The target is Thiamine biosynthesis protein ThiS from Chloroflexota, and its sequence may be one domain of the protein: MDTVKIVLRDQEYEVKSGMTLRDALTKLGINRESVLATRQGELITDDEILRPGETIRLVAVISGG
The starting binder is an antibody Fv, numbered sequentially along each chain: VH: QVQLVQSGAEVKKPGSSVKVSCKASGGSISESAISWVRQAPGQGLEWMGWIDPKRGKTNYAQKFQGRVIITADESSNTAYMELNSLKSEDTAVYYCAKAWKTIIAWDDRIIVDRLLIWGQGTMVTVSS VL: DIVLTQTPLSLPVSLGDQASISCRSSQSLLDSDGNNSLHWYLQKPGQSPKLLIYKASNRASGVPDRFSGSGSGTDFTLKISRVEAEDLGVYFCSQSTDSSTITFGAGTKLELK

Predicted starting complex, target first:
Amino acid sequence: MDTVKIVLRDQEYEVKSGMTLRDALTKLGINRESVLATRQGELITDDEILRPGETIRLVAVISGG
Amino acid sequence: QVQLVQSGAEVKKPGSSVKVSCKASGGSISESAISWVRQAPGQGLEWMGWIDPKRGKTNYAQKFQGRVIITADESSNTAYMELNSLKSEDTAVYYCAKAWKTIIAWDDRIIVDRLLIWGQGTMVTVSS
Amino acid sequence: DIVLTQTPLSLPVSLGDQASISCRSSQSLLDSDGNNSLHWYLQKPGQSPKLLIYKASNRASGVPDRFSGSGSGTDFTLKISRVEAEDLGVYFCSQSTDSSTITFGAGTKLELK
């Protein structure tokens, strides 16, 4: 598959691979400063390139800190 | 966790309409699709339709097309199902349920999937 | 519309038995990702249905590992390795492959002999 799944809460987005996570979040309208991203349970930065067939999980950052 | 609380039981006459509410707490209804399913006494489950509140899109089961109207109000975090021209066969428990939603980014398509969290159900009795 | 046929409609068991429930679809439920959009719900007496298994074989959160789902395409099975009292109720399969329709099987009542 040349697509990537990005999961936030109880919904997911399917985007094309090969872009950075930053570009994907921008296309999806997700504020990159409002989320943390993991790949297979490991934190990743938003300059990571999205790989075909993977799932990236986002966790919302709680404001106030 | 998200919880769905539905409005109370109703007794209706044939030919009338009913509108059941489904209020979400612990999360926004805009982050999911809301599906409506009914169950006649002693019977199985019957899907009626869903709404994607964020995009305002609805999809109705063919059986209910023209009789059912599903709406959502993001400001009150509440979904509604209205069923018109009630018949005795419409006597059932009506459930709302939060569904997993997938957004296909390049063609803006929505896939509504498994029902994650169900409301407690609303009994609607249609009798003369 | 996609029709789901469950067998048996009633399944009497003793506690500790293995139970097996079949769901057959009139059309393939395989989606473009290679997943089967077939889900299982349990409705205990007096309660709302609850998601048990999604996409044929994935257990929902909090579901014990004595529940397993298998199958692909048109033939699906739910198995309970050792039935407990809390497992009694009606099991429904459901499909969501075509987002324009969602359908349910007629249900299988798991009950004590």
Every structure and every effect described here was computed by a structure prediction model, and none has been confirmed by experiment.

If you make T102N + I104V in the heavy chain of this binder, binding to the target is predicted to go down. Both residues sat in CDR-H3. In the baseline, here the starting design, heavy-chain T102 hydrogen-bonded to target E12 and rested against it, while heavy-chain I104 packed on target E14. N102 kept the contact with E12 but lost the hydrogen bond, and V104 hardly reached E14. Heavy-chain K101 gained a backbone pairing with target D10, which evidently did not compensate. Valine is smaller than isoleucine, which may explain the weaker contact at 104, but the two substitutions came together and their shares cannot be separated. The baseline stayed as it was.

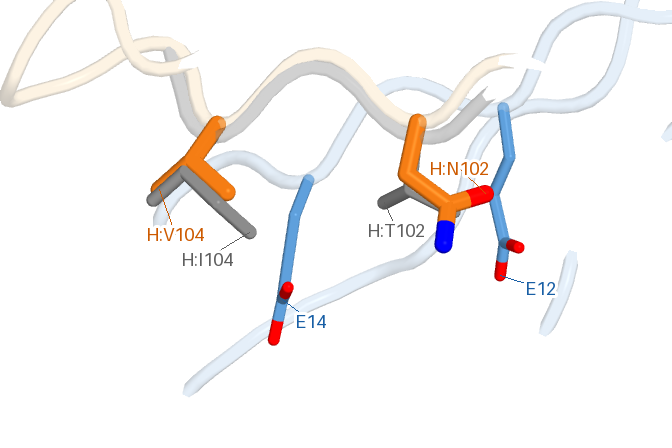
Close-up of heavy-chain T102N + I104V with target E12 and E14; the old side chains are gray, the new ones orange and the target's residues blue. These views use one predicted model apiece and draw its polar contacts as dashes; the text counts only contacts that most of the models share.

For binding to the target, heavy-chain A105K + light-chain D33W is predicted to be detrimental. Heavy-chain A105, in CDR-H3, paired with target E14 through its backbone. K105 kept that pairing, packed on target V15 and L28, and its side chain hydrogen-bonded to the backbone of target K27. Light-chain D33, in CDR-L1, formed a salt bridge with target K5, although it also lay near the like-charged E14. W33 replaced the charge with a broad ring that packed on target M1, K5, E14 and G53 and hydrogen-bonded to E14. More contact did not mean a better design. Losing the charge pair with K5 is a possible reason, but this pair alone cannot assign the blame. The baseline was kept.

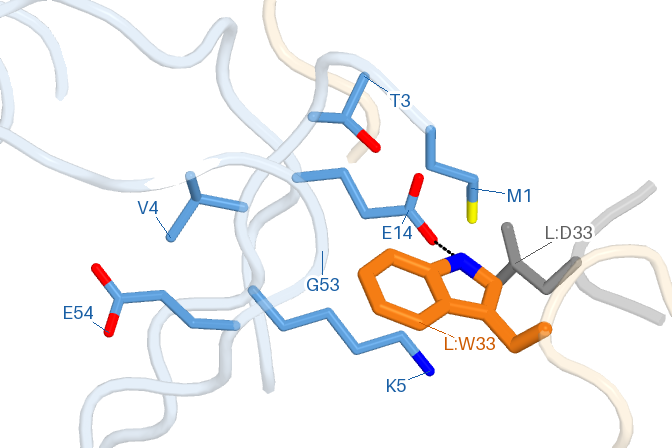
Close-up of light-chain D33W with target M1, T3, V4, K5, E14, G53 and E54.

Relative to the baseline, heavy-chain A105K on its own is predicted to bind worse. This design isolated one half of the previous pair. The backbone of A105 had paired with target E14, whereas K105 could not be placed with confidence, so the model gives no reliable contacts from which to explain the drop. What we do learn is that the predictions disfavored lysine at 105 by itself, even with light-chain D33 intact. The contribution of D33W remained open. The baseline did not change.

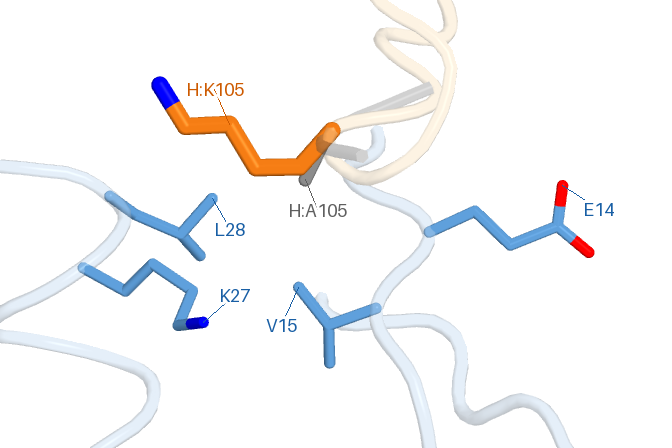
Close-up of heavy-chain A105K with target E14, V15, K27 and L28.

Binding verdict, heavy-chain A99Y in the binder: predicted to be much worsened. A99 sat early in CDR-H3 and made only marginal contact with target D10. Y99 had no dependable position in the model, so the contacts cannot tell us why the loss was so large. A reasonable inference is that a bulky aromatic ring did not fit where a very small side chain had been. Notice that a residue with almost no contact of its own can still be costly to change. The substitution was not carried forward.

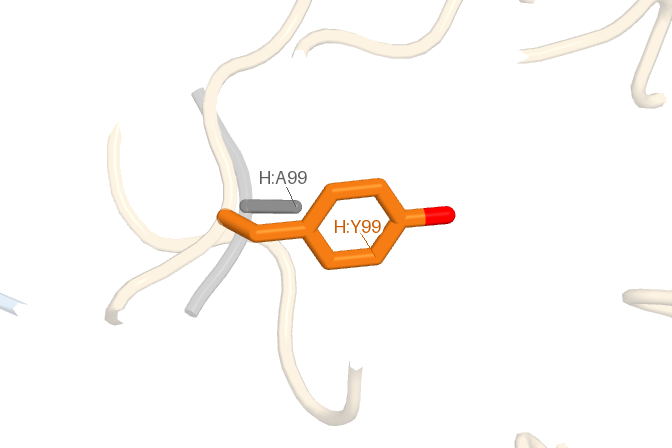
Close-up of heavy-chain A99Y, with the variant laid onto the earlier design's pose; no target residue is close enough to be drawn.

For the heavy-chain W100Y + A105P variant, binding to the target is predicted to persist about unchanged. In CDR-H3, W100 packed on target V7, D10 and E12 and hydrogen-bonded to E12. Y100 kept the hydrogen bond and the contacts with D10 and E12, gave up V7 and picked up Q11. At 105, proline lost the backbone pairing with target E14 and only grazed E14 and L28, as expected for a residue with no backbone N–H to offer. Heavy-chain I104 also lost its packing on E14. With two changes made at once, we cannot say whether both were harmless or one offset the other. The baseline still had W100 and A105.

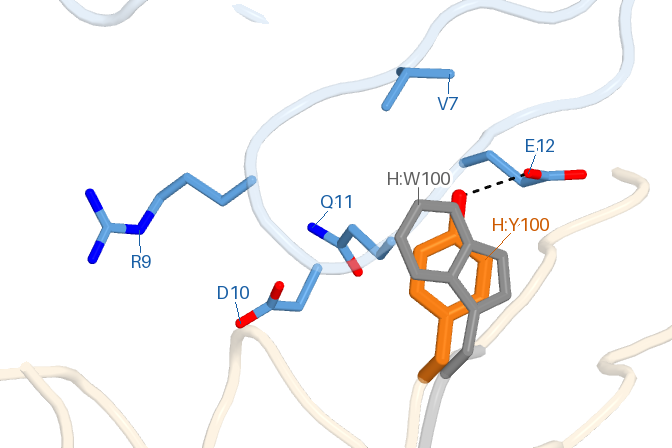
Close-up of heavy-chain W100Y with target V7, R9, D10, Q11 and E12.

If you make T102R in the heavy chain of this binder, binding to the target is predicted to go up. T102 had offered target E12 a hydrogen bond and some packing. R102 still packed on E12 and now formed salt bridges with both E12 and E14. Elsewhere, the backbone of heavy-chain E31 hydrogen-bonded to target Q11, and heavy-chain K101 gained a backbone pairing with target D10. Light-chain D33 came near the like-charged E12, a possible small cost. The likely reason for the gain is simple: a positive side chain suits a patch of the target that carries two glutamates. R102 was carried forward into the new baseline.

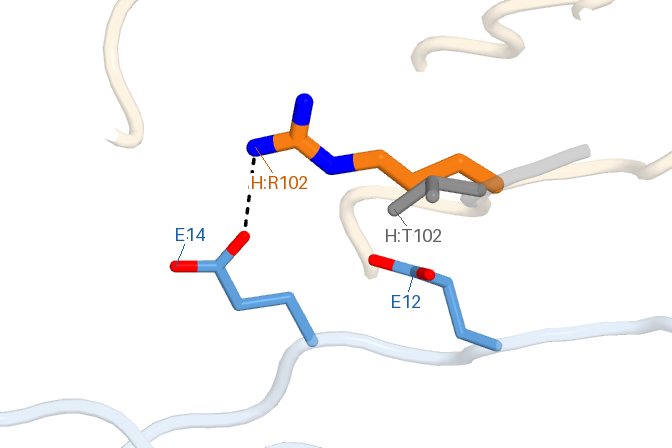
Close-up of heavy-chain T102R with target E12 and E14.

For binding to the target, heavy-chain R102Y is predicted to be strongly detrimental. Y102 still packed on target E12, but the salt bridges to E12 and E14 were gone. Heavy-chain W100 also lost its packing on target Q11 and its hydrogen bond to E12, while light-chain D33 no longer sat near E12. Tyrosine is large and can pack, but it carries no positive charge, and that is probably what this site missed most. The baseline kept R102.

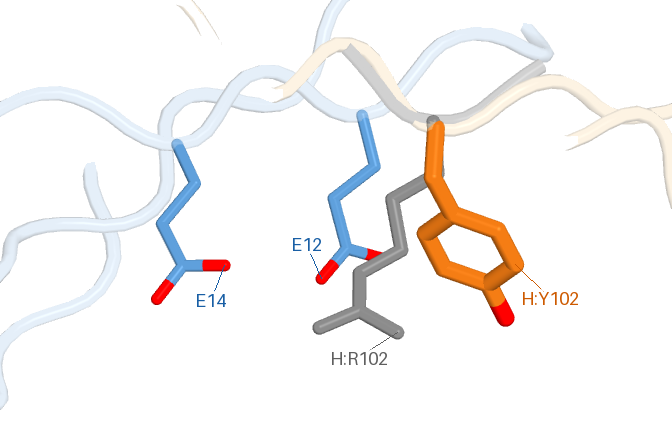
Close-up of heavy-chain R102Y with target E12 and E14.

Relative to the baseline, heavy-chain A105V is predicted to bind better. A105 had contributed only its backbone pairing with target E14. V105 kept that pairing and added side-chain packing on target Y13, E14, V15 and K27. The backbone hydrogen bond from heavy-chain E31 to target Q11 was lost, yet the prediction still favored the change. Compare this with lysine at the same position: a compact, nonpolar side chain seems to suit the spot better than a long, charged one. V105 joined R102 in the new baseline.

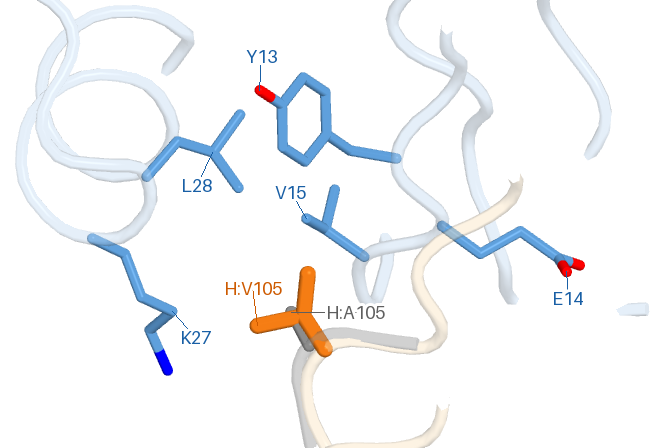
Close-up of heavy-chain A105V with target Y13, E14, V15, K27 and L28.

Binding verdict, heavy-chain E31V + K101R in the binder: predicted to be worsened. E31, in CDR-H1, held a salt bridge with target R9, and V31 merely brushed target Q11. K101, in CDR-H3, paired through its backbone with target D10 and E12 and packed on Q11. R101 kept all of that and added a hydrogen bond to Q11. Since the contacts at 101 were no poorer, the lost charge pair between E31 and R9 is the more likely culprit, though no design tested either substitution alone. The baseline retained E31 and K101.

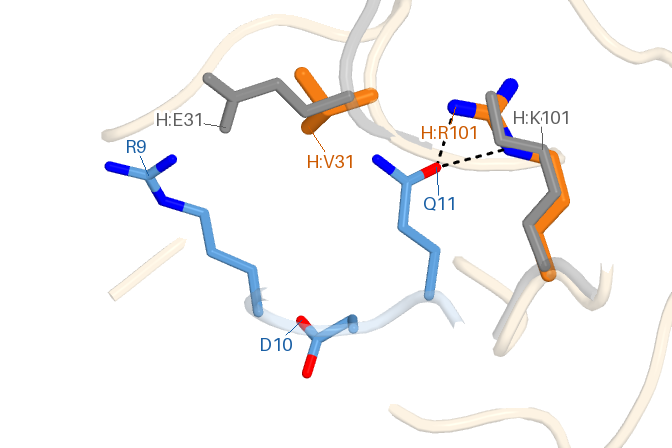
Close-up of heavy-chain K101R + E31V with target R9, D10 and Q11.

For the heavy-chain I103V + I104F variant, binding to the target is predicted to deteriorate. These neighbors lay in the middle of CDR-H3. V103 kept the backbone pairing with target E12 and E14 and the packing on Y13, and F104 still packed on E14. Heavy-chain E31 even regained its backbone hydrogen bond to target Q11. The listed contacts therefore do not explain the loss, and the pair does not tell us which residue mattered. Both isoleucines stayed in the baseline.

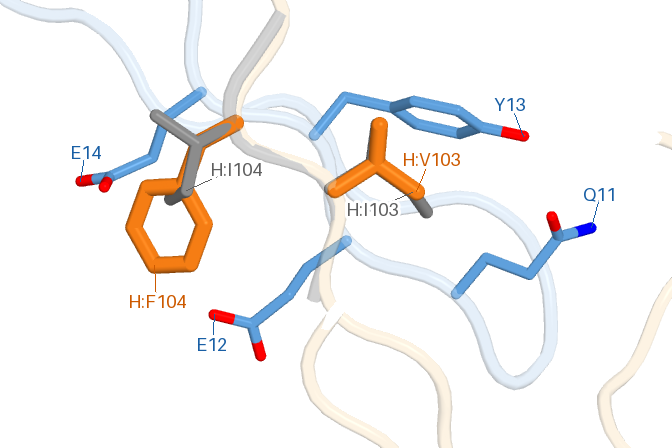
Close-up of heavy-chain I103V + I104F with target Q11, E12, Y13 and E14.

If you make S32M in the light chain of this binder, binding to the target is predicted to stay about the same. S32, in CDR-L1, was at the margin of the interface, with only slight contact with target M1. M32 is longer and nonpolar, but it held no steady contact with the target. A residue that contributes little before and after a change can be expected to matter little, and that fits here. S32 was kept.

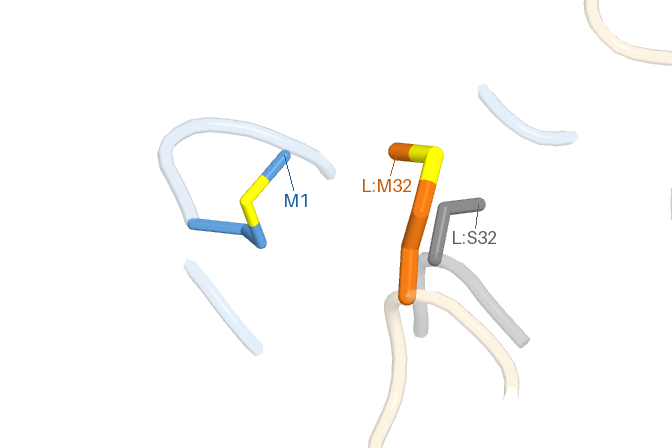
Close-up of light-chain S32M with target M1.

For binding to the target, heavy-chain K101A + W106Y is predicted to be beneficial. A101 kept the backbone pairing with target D10 and E12 and gave up only the side-chain packing on Q11. Y106, further along CDR-H3, packed on target T3, E14, V15 and K16 just as W106 had, and added a hydrogen bond to E14. Around them, the E31 backbone and heavy-chain R55 hydrogen-bonded to target Q11, and heavy-chain I103 packed on it. Heavy-chain W100 lost its own packing on Q11, and light-chain K55 was no longer near the like-charged target K5. Tyrosine's hydroxyl, which can hydrogen-bond while the ring packs, may have helped, but the two substitutions were never separated. Both were carried forward.

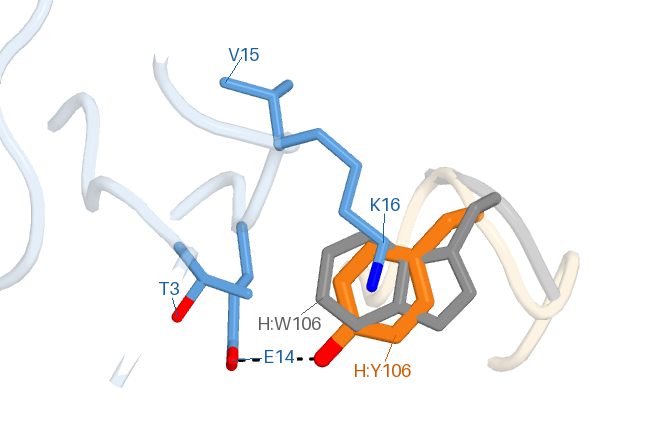
Close-up of heavy-chain W106Y with target T3, E14, V15 and K16.

Relative to the baseline, heavy-chain I103V is predicted to bind worse. I103 now packed on target Q11 and Y13 and paired through its backbone with E12 and E14. V103 kept the backbone pairing and the contact with Y13 but lost the one with Q11. Valine is the smaller side chain, which plausibly accounts for the missing contact. This single substitution also shows that the predictions disfavored valine at 103 without any change at 104. The baseline kept I103.

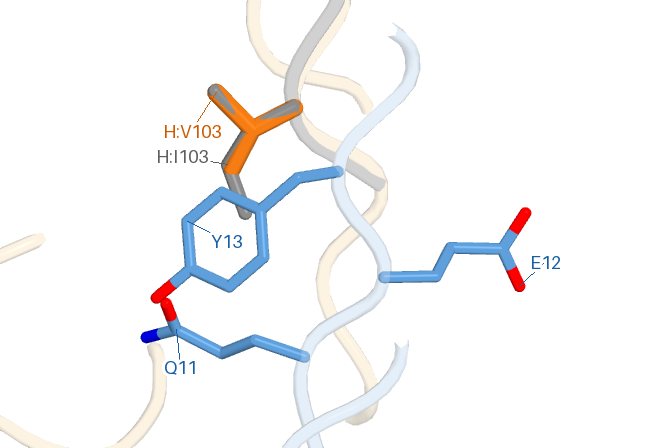
Close-up of heavy-chain I103V with target Q11, E12 and Y13.

Binding verdict, heavy-chain S30T + I104E in the binder: predicted to be much worsened. S30, in CDR-H1, made only slight contact with target Q11, and T30 did the same. At 104, a nonpolar side chain packed on target E14 was replaced by a glutamate close to that same glutamate. Heavy-chain R102 also lost its salt bridge with target E12, and heavy-chain Y106 lost its packing on V15. Repulsion between like charges at 104 is the likeliest reason, although the substitutions were made together. Neither was kept.

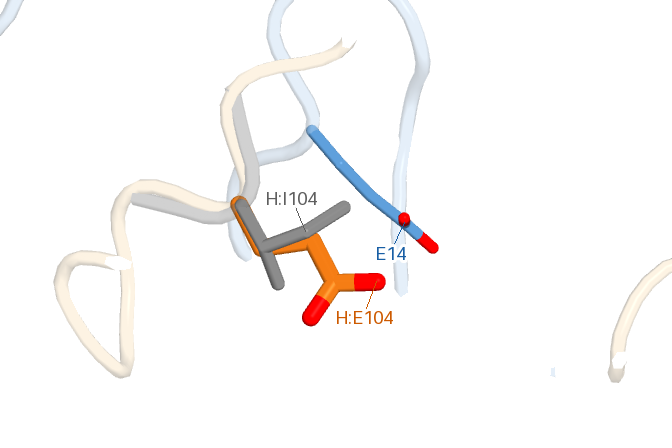
Close-up of heavy-chain I104E with target E14.

For the heavy-chain D52E variant, binding to the target is predicted to deteriorate. D52, in CDR-H2, lay at the edge of target Q11 with little contact. E52, longer by one carbon, hydrogen-bonded to Q11, but the hydrogen bonds from the E31 backbone and from heavy-chain R55 to that same residue disappeared. The new bond seems to have come at the expense of the others, which may be why the design lost ground. The baseline kept D52.

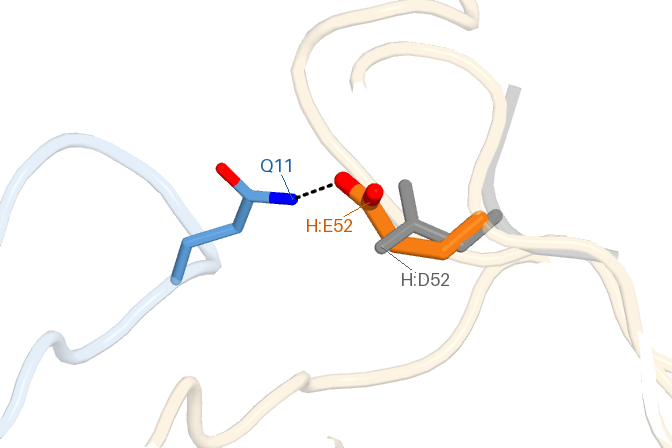
Close-up of heavy-chain D52E with target Q11.

If you make I103L in the heavy chain of this binder, binding to the target is predicted to go down. L103 kept the packing on target Q11 and Y13 and the backbone pairing with E12 and E14, while heavy-chain V105 gained contact with target L28. Nothing in these contacts explains the loss. Leucine matches isoleucine in size but branches at a different point, so side-chain shape may matter here, though that is only a guess. I103 stayed.

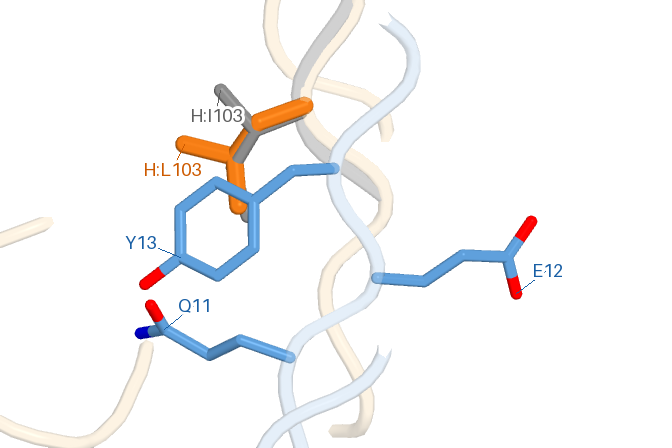
Close-up of heavy-chain I103L with target Q11, E12 and Y13.

For binding to the target, heavy-chain W100Q is predicted to be strongly detrimental. W100 packed on target V7, D10 and E12 and hydrogen-bonded to E12. Q100 kept the hydrogen bond but packed only on D10. Heavy-chain R102 lost its salt bridge with E12 as well, and light-chain D33 moved out of E12's vicinity. Glutamine can hydrogen-bond but has no aromatic ring, so the lost packing surface is a probable cause. The baseline kept W100.

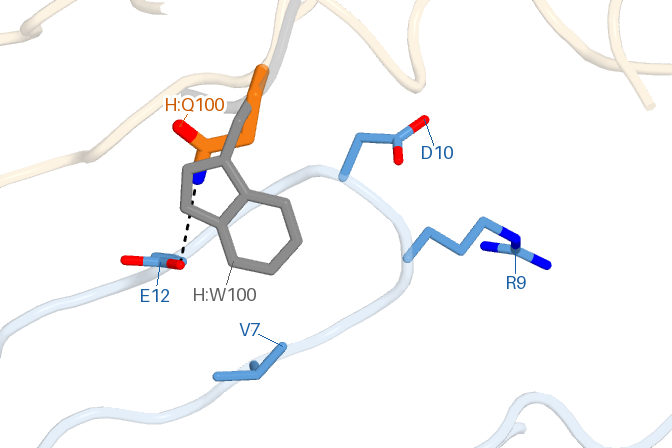
Close-up of heavy-chain W100Q with target V7, R9, D10 and E12.

The overall best design was therefore the baseline carrying heavy-chain T102R + A105V + K101A + W106Y, and it was predicted to bind far better than the starting design: VH: QVQLVQSGAEVKKPGSSVKVSCKASGGSISESAISWVRQAPGQGLEWMGWIDPKRGKTNYAQKFQGRVIITADESSNTAYMELNSLKSEDTAVYYCAKAWARIIVYDDRIIVDRLLIWGQGTMVTVSS VL: DIVLTQTPLSLPVSLGDQASISCRSSQSLLDSDGNNSLHWYLQKPGQSPKLLIYKASNRASGVPDRFSGSGSGTDFTLKISRVEAEDLGVYFCSQSTDSSTITFGAGTKLELK

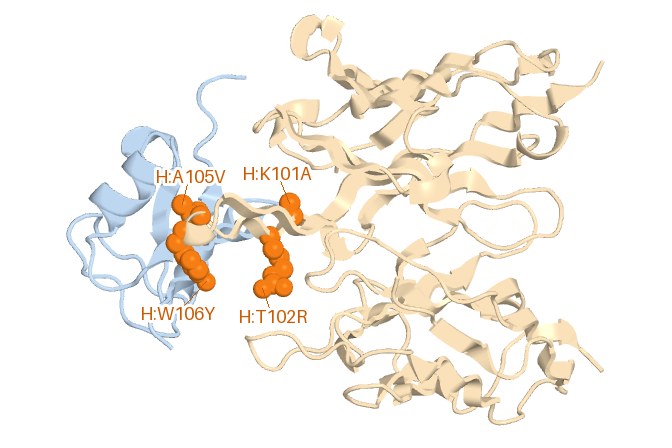
The whole final complex, with the target in pale blue, the binder in pale orange and the side chains that differ from the start as orange spheres.

What did this target want from a binder? The predictions favored a CDR-H3 that paired its backbone with the target's D10, E12 and E14 and placed suitable side chains around that pairing. The clearest need was positive charge at heavy-chain 102, facing target E12 and E14: arginine was favored over threonine, and strongly over tyrosine. At 105 the predictions favored valine over alanine and disfavored lysine. At 103 they favored isoleucine over valine or leucine.

Position 104 appeared to want a nonpolar side chain against target E14, and a negative charge there looked especially risky, though every change at 104 came with another. At 100 an aromatic ring was favored: glutamine was costly, while tyrosine was tolerated alongside a second substitution. Tyrosine at 106 and alanine at 101 arrived together in an improved design, so the credit is shared; at 101 the backbone seemed to matter more than a long side chain.

Around this core, heavy-chain E31 probably earned its place through target R9, and light-chain D33 may have done so through target K5, but both were tested only in pairs. Heavy-chain K98 formed a salt bridge with target D10 and was never varied. The predictions also favored leaving heavy-chain A99 small and D52 unchanged, whereas light-chain S32 tolerated change without benefit. The broad lesson is to match charge to charge, keep compact nonpolar side chains in the middle of CDR-H3, and avoid trading an established contact for a new one merely because the new one looks attractive.